The target is a PepSY domain-containing protein from Methanosarcinales.

Target sequence: MIETKLKQQISPYPGMEYDNVTLSASRENDKLRIHAIAESSGSRYPDLYDFTYRDGALIQVGYLLEAIPESVRSEAIGVAMQNEGIANALSTDTNAYVVSSVKRILPETSEKFYSGKTLISVTWLDYSVSALIDMDTGEVVQVWNGQ

Starting binder: MKRKKFELHGYEFDAEIYDDYALIKVNDKDLIVSPSNNPLENGYLWPAYSKKEDDPIWLFISKEVLEE

The two are predicted to dock like this:
Amino acid sequence: MIETKLKQQISPYPGMEYDNVTLSASRENDKLRIHAIAESSGSRYPDLYDFTYRDGALIQVGYLLEAIPESVRSEAIGVAMQNEGIANALSTDTNAYVVSSVKRILPETSEKFYSGKTLISVTWLDYSVSALIDMDTGEVVQVWNGQ
Amino acid sequence: MKRKKFELHGYEFDAEIYDDYALIKVNDKDLIVSPSNNPLENGYLWPAYSKKEDDPIWLFISKEVLEE
């Protein structure tokens, strides 16, 4: 029962599943602390999730989600650069193609995206432009241009 | 500045919290965390940036952990 609830709460991003999830538990008075170490291929470090289980409820108390795997990073950049708005923003300098960051955008932190799933953002900070990508569909769903 | 040490996933975190960012040491990482809105109100979720890595990571810490 706990494993089923855990699998519903630990997912790296749309279209990907962890290769391995290791669970350990420790007792804290009237509750269990559950530690999940979630590994995906290509990642240098695992994602870490921490929960308490008490009275049939699984409550998330923390997590550390590492940078996305290099293969996903490369794919996301490729998808972003096919977008006309991104391509236009970068067209003025051949060195502009150096990506500043690629990261997950979690539903909890992004009210303006109105998405119930984790998306991937690709940002070129020097050009104040970002692409938000749905990796399930391979589509850019939003472009931000701060210019 | 507020200083807080806490344990999560068997790692010890040492956080220096300022008005508009936090510095957190954990494992072999030095992270810079910007304040963000957390719509769930049960904790704090920050994008964390490491001086050693190009891409940011996500760190969620429940209020229960931070307020102990």
């Amino acid at each position: 029962m706990i494993e089923t609830k855990l699998k519903q709460q630990i997912s790296p991003y749309p279209g990907m599943e962890y290769d391995n999830v290791t669970l350990s538990a420790s007792r804290e008075n009237d509750k269990l602390r559950i530690h999940a170490i979630a590994e995906s291929s290509g990642s240098r470090y695992p994602d870490l999730y921490d929960f308490t289980y008490r009275d049939g409820a699984l409550i998330q108390v923390g997590y550390l989600l590492e940078a996305i795997p290099e293969s996903v990073r490369s794919e996301a950049i490729g998808v972003a650069m096919q977008n006309e708005g991104i391509a236009n923003a970068l067209s003025t300098d051949t060195n502009a193609y150096v990506v500043s960051s690629v990261k997950r955008i979690l539903p909890e932190t992004s009210e303006k995206f109105y998405s119930g799933k984790t998306l991937i953002s690709v940002t070129w900070l020097d050009y104040s432009v970002s692409a938000l990508i749905d990796m399930d569909t391979g589509e850019v769903v939003q472009v931000w241009n701060g210019q | 500045m507020k200083r807080k040490k806490f344990e999560l996933h068997g790692y010890e975190f040492d956080a220096e919290i300022y008005d508009d960012y936090a510095l957190i040491k954990v494992n072999d990482k030095d992270l810079i965390v910007s304040p963000s809105n957390n719509p769930l109100e049960n904790g704090y979720l920050w994008p964390a940036y490491s001086k050693k890595e190009d891409d940011p990571i996500w760190l969620f810490i429940s209020k229960e952990v931070l307020e102990e």

All structures here are computer models, and every effect on binding is predicted from them rather than measured.

Round 1 puts H9→L/P56→K into the starting binder, and the pair is predicted to weaken binding sharply. Binder H9 lies against target L48, Y49 and D50 and hydrogen-bonds to the backbone there, while binder P56 rests on target K103. Leucine cannot make side-chain hydrogen bonds, and lysine may be repelled by K103, but the variant has no reliable pose in which to check either idea. The starting design remains the parent, the best so far and the base for the next substitutions.

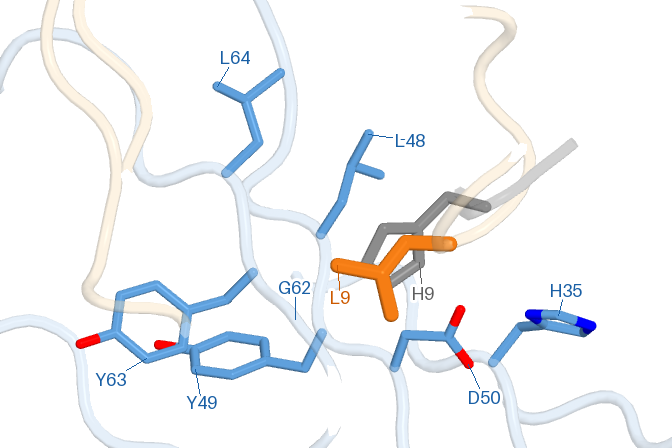
H9→L near target L48, Y49 and D50, with the variant overlaid on the parent's pose, the old side chain gray, the new one orange and target residues blue. In every panel, a dashed line is a polar contact in that particular model; only those that persist from model to model count as bonds in the text.

Round 2, P47→D/W58→N, is less likely to bind, by the model. Binder P47 has no steady target contact, whereas W58, on the binder's sixth strand, pairs with the backbone of target L65 and lies against R104, L106 and T109. The variant cannot be placed with confidence. Losing the large ring could matter, as could putting a charge into the fifth strand.

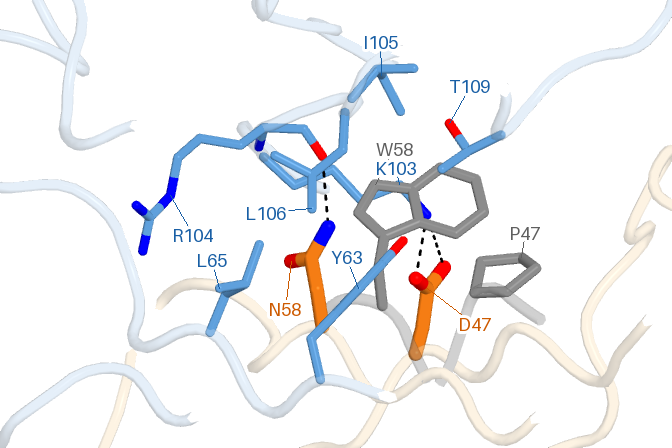
W58→N and P47→D, shown with target L65, R104, L106 and T109.

With P39→H/L59→F in round 3, predicted binding is essentially unchanged, so the parent stays. Binder position 39 trades packing on target E108 for a glancing contact with K112. The new F59 sits on target L64 as the leucine did, which suggests room for a larger hydrophobic side chain.

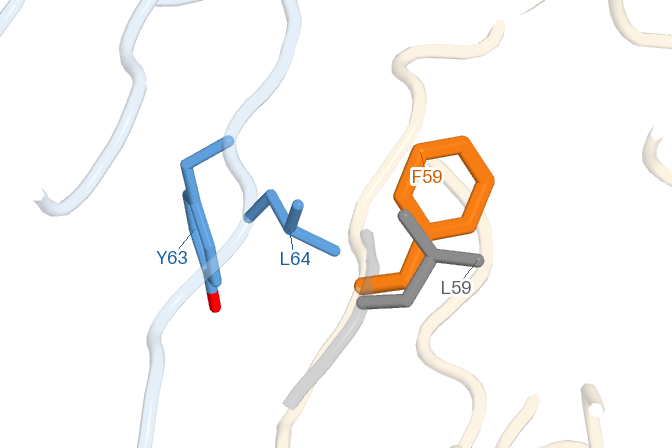
L59→F beside target Y63 and L64.

Round 4 tries D55→Q/W58→Y, which is predicted to weaken binding. The binder's loop residue D55 forms a salt bridge with target R73 and a hydrogen bond to the V102 backbone. Glutamine removes that charge, and tyrosine shrinks the ring at 58. No dependable pose emerges, and either change could be responsible.

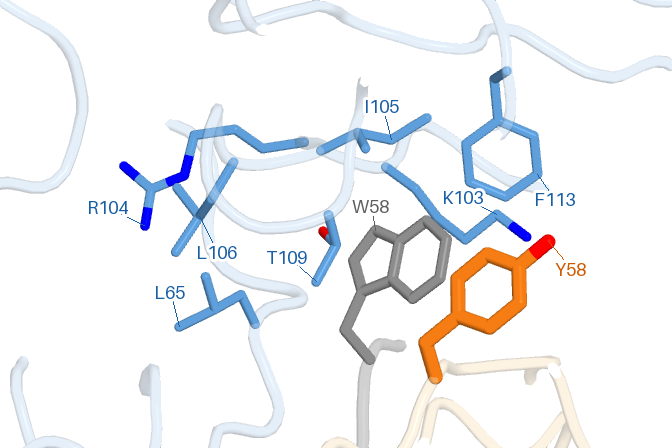
W58→Y among target L65, R104, L106 and T109.

In round 5, Y11→L/L59→K leaves the design far less likely to bind, by the model. In the parent, Y11 on the second strand touches target L48, and L59 on the sixth touches target L64. Placing a charge against a leucine is a plausible cost, although the modelled complex is too uncertain to show it.

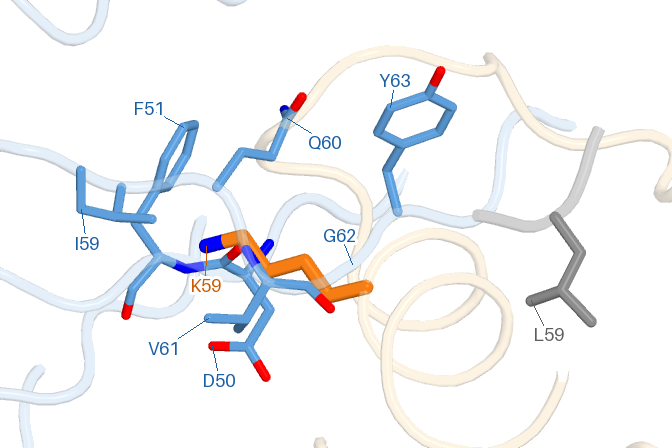
L59→K overlaid on the parent's pose, with target V61, G62 and Y63.

Round 6 combines L8→V/P56→K and is predicted to weaken binding greatly. Binder L8, on the first strand, reaches target D50 and G62, and valine has less reach. Again there is no trustworthy pose. Both variants with lysine at 56, next to target K103, have now fared badly, though neither tests it alone.

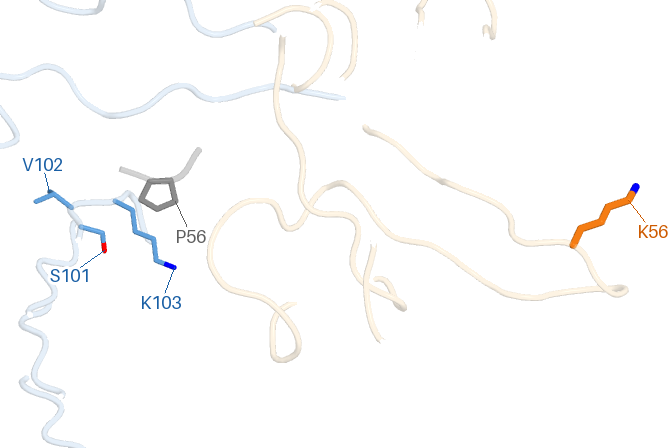
P56→K overlaid on the parent's pose, near target S101, V102 and K103.

Round 7 brings H9→L/W58→Q, which is predicted to strengthen binding greatly and becomes the parent. In a shifted pose, binder L9 keeps the histidine's packing partners, adds target G62 and Y63, and hydrogen-bonds to D50 through its own backbone. Leucine seems to suit this largely nonpolar patch. Binder Q58 gives up target L106 and T109 but retains the hydrogen bonds to the L65 and R104 backbones and leans on K103, so the tryptophan ring appears dispensable here. The credit belongs to the pair, but the result makes P56→K the likelier culprit in round 1.

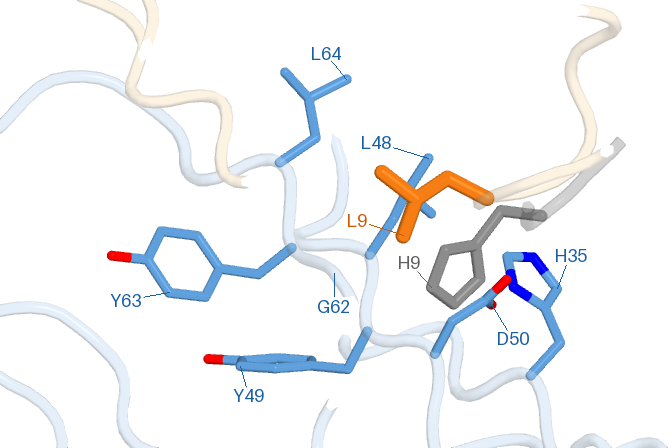
H9→L with target L48, Y49, D50, G62 and Y63.

Round 8's I57→N/L59→V is much less likely to bind, by the model. Binder I57 and L59 project from the same face of the sixth strand onto target L64. The variant adopts a different pose, in which N57 only grazes target S101, K103 and L125, and V59 just brushes target Y63. A polar residue and a shorter one together probably cannot hold on to L64.

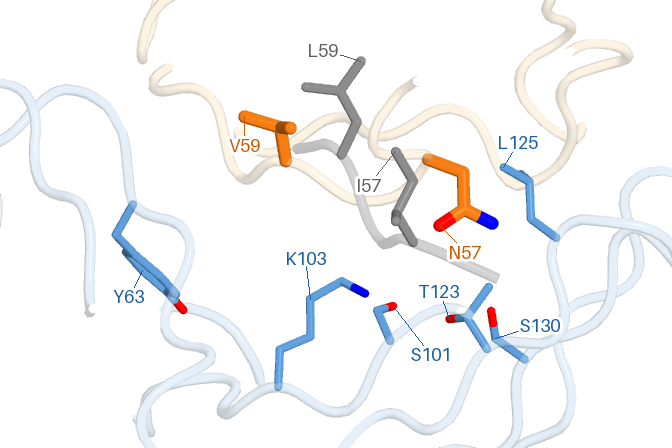
I57→N and L59→V near target Y63, S101, K103 and L125, with the parent overlaid on the new pose.

L8→Y/S62→I, in round 9, is predicted to weaken binding substantially. Binder S62 hydrogen-bonds to target V61 through both backbone and side chain, while isoleucine only packs there. Binder Y8 gains a hydrogen bond to target D50 but leaves V61 and G62. The pose shifts, and the backbone bonds from binder E7 to target R33 and from binder L9 to target D50 disappear, suggesting that the added bulk fits poorly.

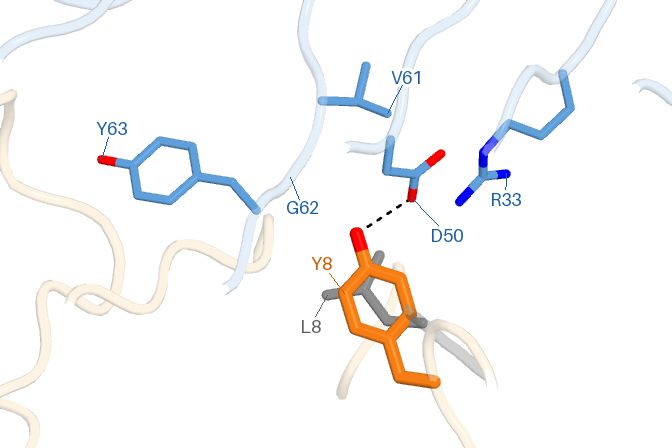
L8→Y with target R33, D50, V61 and G62.

Round 10 tests L8→I/L9→R, and the model finds it far less likely to bind. Binder R9 leaves target Y49, D50, G62 and Y63 for a site around Y45 and P46, forming a salt bridge with E66, while binder I8 moves onto target L64. The new bridge apparently does not repay the loss of the leucine's seat.

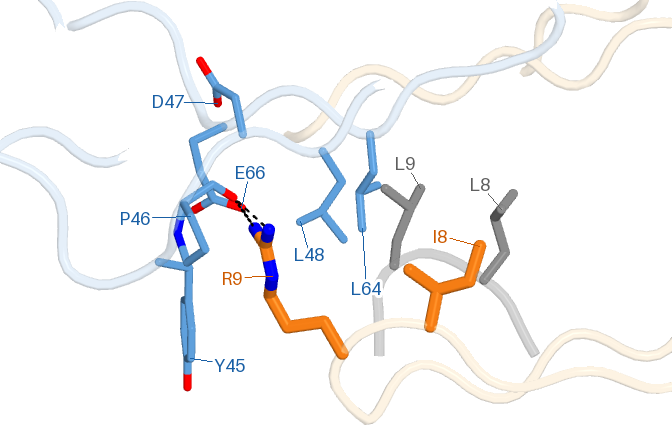
L9→R and L8→I near target Y45, P46, L64 and E66, with the parent overlaid on the new pose.

In round 11, L8→I/E41→D is predicted to weaken binding. Binder I8 holds target D50 and V61 but loses G62, perhaps because isoleucine branches closer to the backbone. At binder loop position 41, a hydrogen bond to target Y63 gives way to a salt bridge with K103. Either could carry the cost.

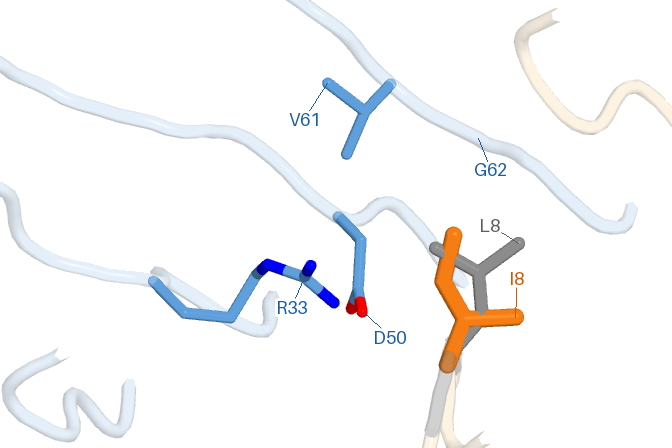
L8→I beside target D50, V61 and G62.

Round 12 makes Q58→D/E64→W, and binding becomes much less likely, by the model. Tryptophan cannot keep the salt bridge between binder E64 and target K31, and aspartate may be too short to reach the target R104 backbone as Q58 does. Both are inferences from the parent, since the variant finds no convincing placement.

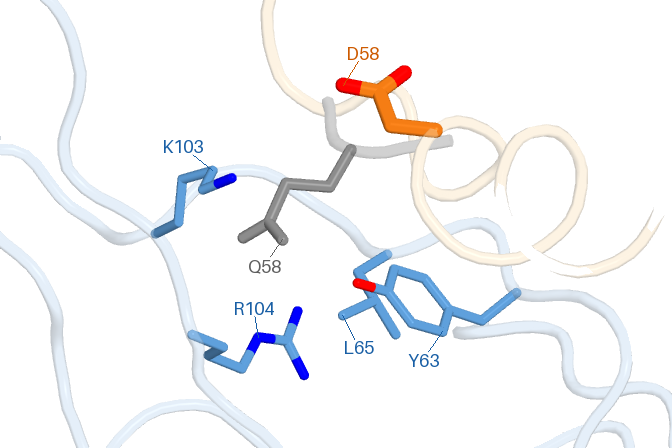
Q58→D overlaid on the parent's pose, with target L65, K103 and R104.

L8→R/S62→Y follows in round 13 and is predicted to weaken binding severely. Arginine might seem a natural partner for target D50, but no reliable pose supports that pairing. As in round 9, binder positions 8 and 62 both grow and the serine that bonds to target V61 is removed, so crowding or lost hydrogen bonding may be at work.

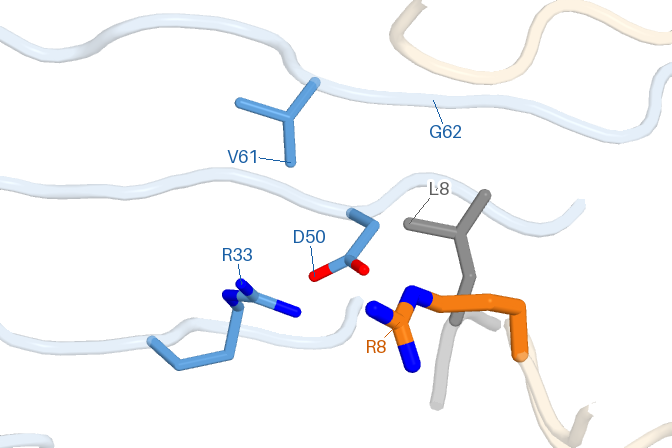
L8→R with target R33, D50, V61 and G62.

Round 14, E41→D/L59→I, is less likely to bind, by the model. Binder D41 again exchanges the hydrogen bond to target Y63 for a salt bridge with K103, while binder I59 still touches target L64. Two setbacks sharing E41→D hint that the longer glutamate fits better, though each also swaps a leucine for isoleucine.

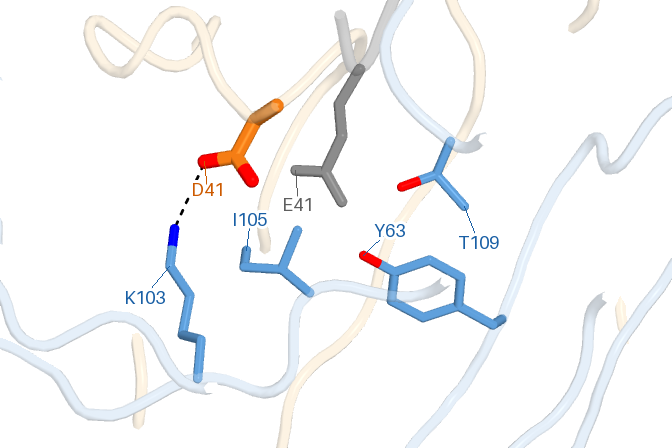
E41→D near target Y63 and K103.

Round 15 introduces P39→Y/K52→D, which is predicted to strengthen binding, and both substitutions carry forward. Binder K52 has no steady contact in the old pose, whereas D52 hydrogen-bonds to target Y45 and, through its backbone, to R44. Removing a positive charge near that arginine may help. Binder position 39 loses its contact with target W144, and as the pose shifts, binder L45 returns to target Y63. The gain cannot be assigned to one substitution.

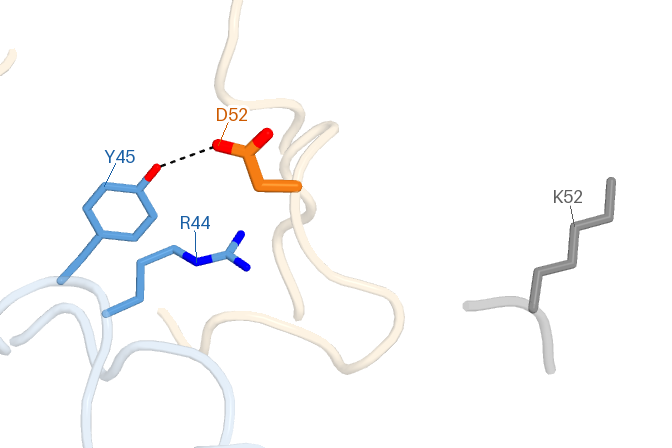
K52→D beside target R44 and Y45, with the previous parent overlaid on the new pose.

E7→D/S50→R in round 16 makes the design more likely to bind, by the model, and it takes over as parent. Binder S50 has no lasting partner, but arginine is long enough to lie against target Y45 and form a salt bridge with E66. Binder D7 simply keeps the backbone hydrogen bond to target R33. The contacts point toward R50, although it is not tested alone and binder D52 loses its bond to target Y45.

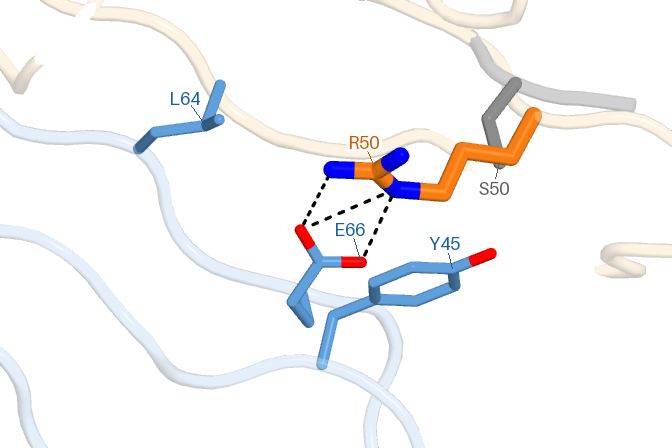
S50→R with target Y45, L64 and E66.

Round 17 pairs L9→N/N42→Y and is predicted to weaken binding. Of the target patch that the leucine covers, binder N9 retains only L48, and the bond from binder D7 to target R33 goes too. Binder position 42 moves its hydrogen bonding from the backbone of target E108 to that of T109 and S110. The lost nonpolar packing at 9 seems the likelier cause.

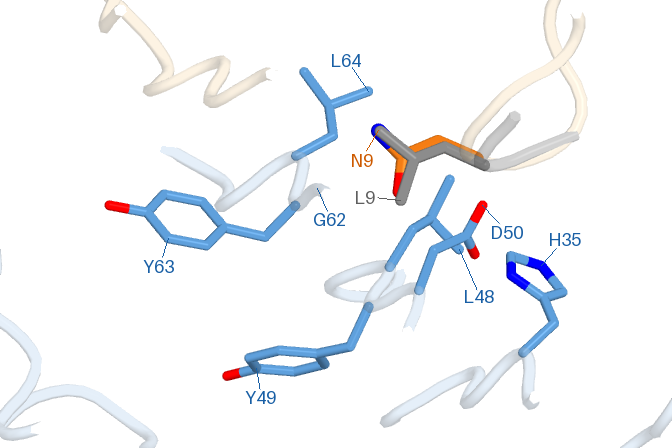
L9→N with target L48, Y49, D50, G62 and Y63.

By the model, round 18's L8→N/L40→H is less likely to bind. Binder N8 still touches target D50, and H40, on the binder's fourth strand, gains a hydrogen bond to the target T109 backbone while losing E111. These modest changes explain little, though partly burying polar groups in place of leucines may be costly.

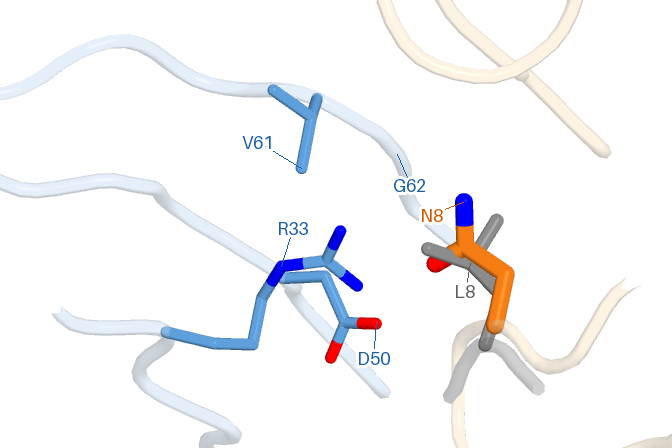
L8→N near target R33 and D50.

Round 19 tries D7→E/L40→Y and comes out about as likely to bind, by the model, so the parent is kept. Binder position 7 bonds to target R33 through its backbone, which may be why either acid serves. Binder Y40 stays on target E111 and exchanges T109 for S110.

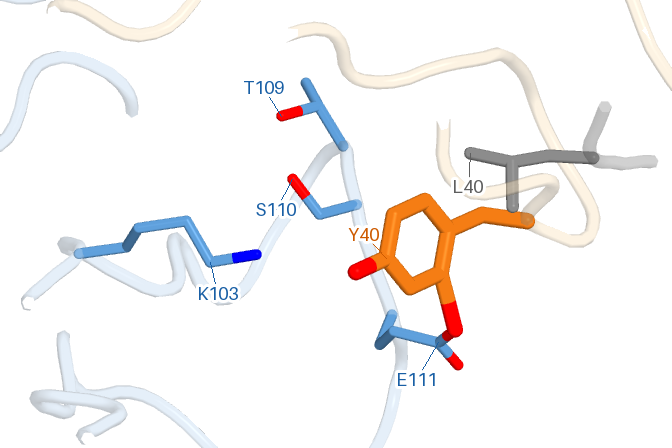
L40→Y beside target T109, S110 and E111.

The best design overall is the one from round 16. It carries E7→D/H9→L/P39→Y/S50→R/K52→D/W58→Q, has a confidently modelled interface, and is predicted to be far more likely to bind than the start.

Final binder: MKRKKFDLLGYEFDAEIYDDYALIKVNDKDLIVSPSNNYLENGYLWPAYRKDEDDPIQLFISKEVLEE

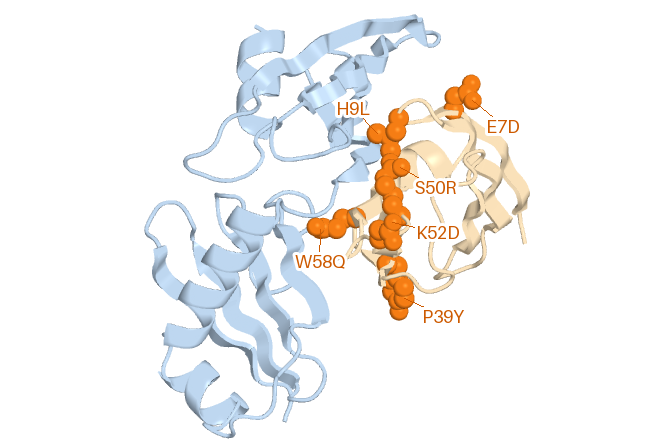
The final complex, with the target pale blue, the binder pale orange and the side chains that differ from the start as orange spheres.

The predictions favor a binder that lays a strand alongside the target's, with binder Q58, F60 and S62 pairing backbone to backbone with target L65, Y63 and V61. On that strand they favor hydrophobic side chains at 57 and 59 to cover target L64, with phenylalanine tolerated at 59, and a small serine at 62. Glutamine serves at 58, whereas variants carrying asparagine, aspartate or tyrosine there fare worse. The other main anchor appears to be the binder's leucines at 8 and 9, with L9 spread over target L48, Y49, D50, G62 and Y63.

Around this core, the favored design matches charges, setting binder R50 against target E66, binder D55 against target R73 and binder E64 against target K31. Binder positions 7, 39 and 40 look more forgiving, with either acid accepted at 7 and leucine or tyrosine at 40.

Since every substitution comes paired with another, single-position preferences remain inferences. With that limit, the predictions argue against lysine at binder 56 or 59, polar or charged residues at 9, replacing L8, bulk at 62 and shortening E41. They also give little reward for a new salt bridge or hydrogen bond when it comes at the expense of nonpolar packing or strand pairing.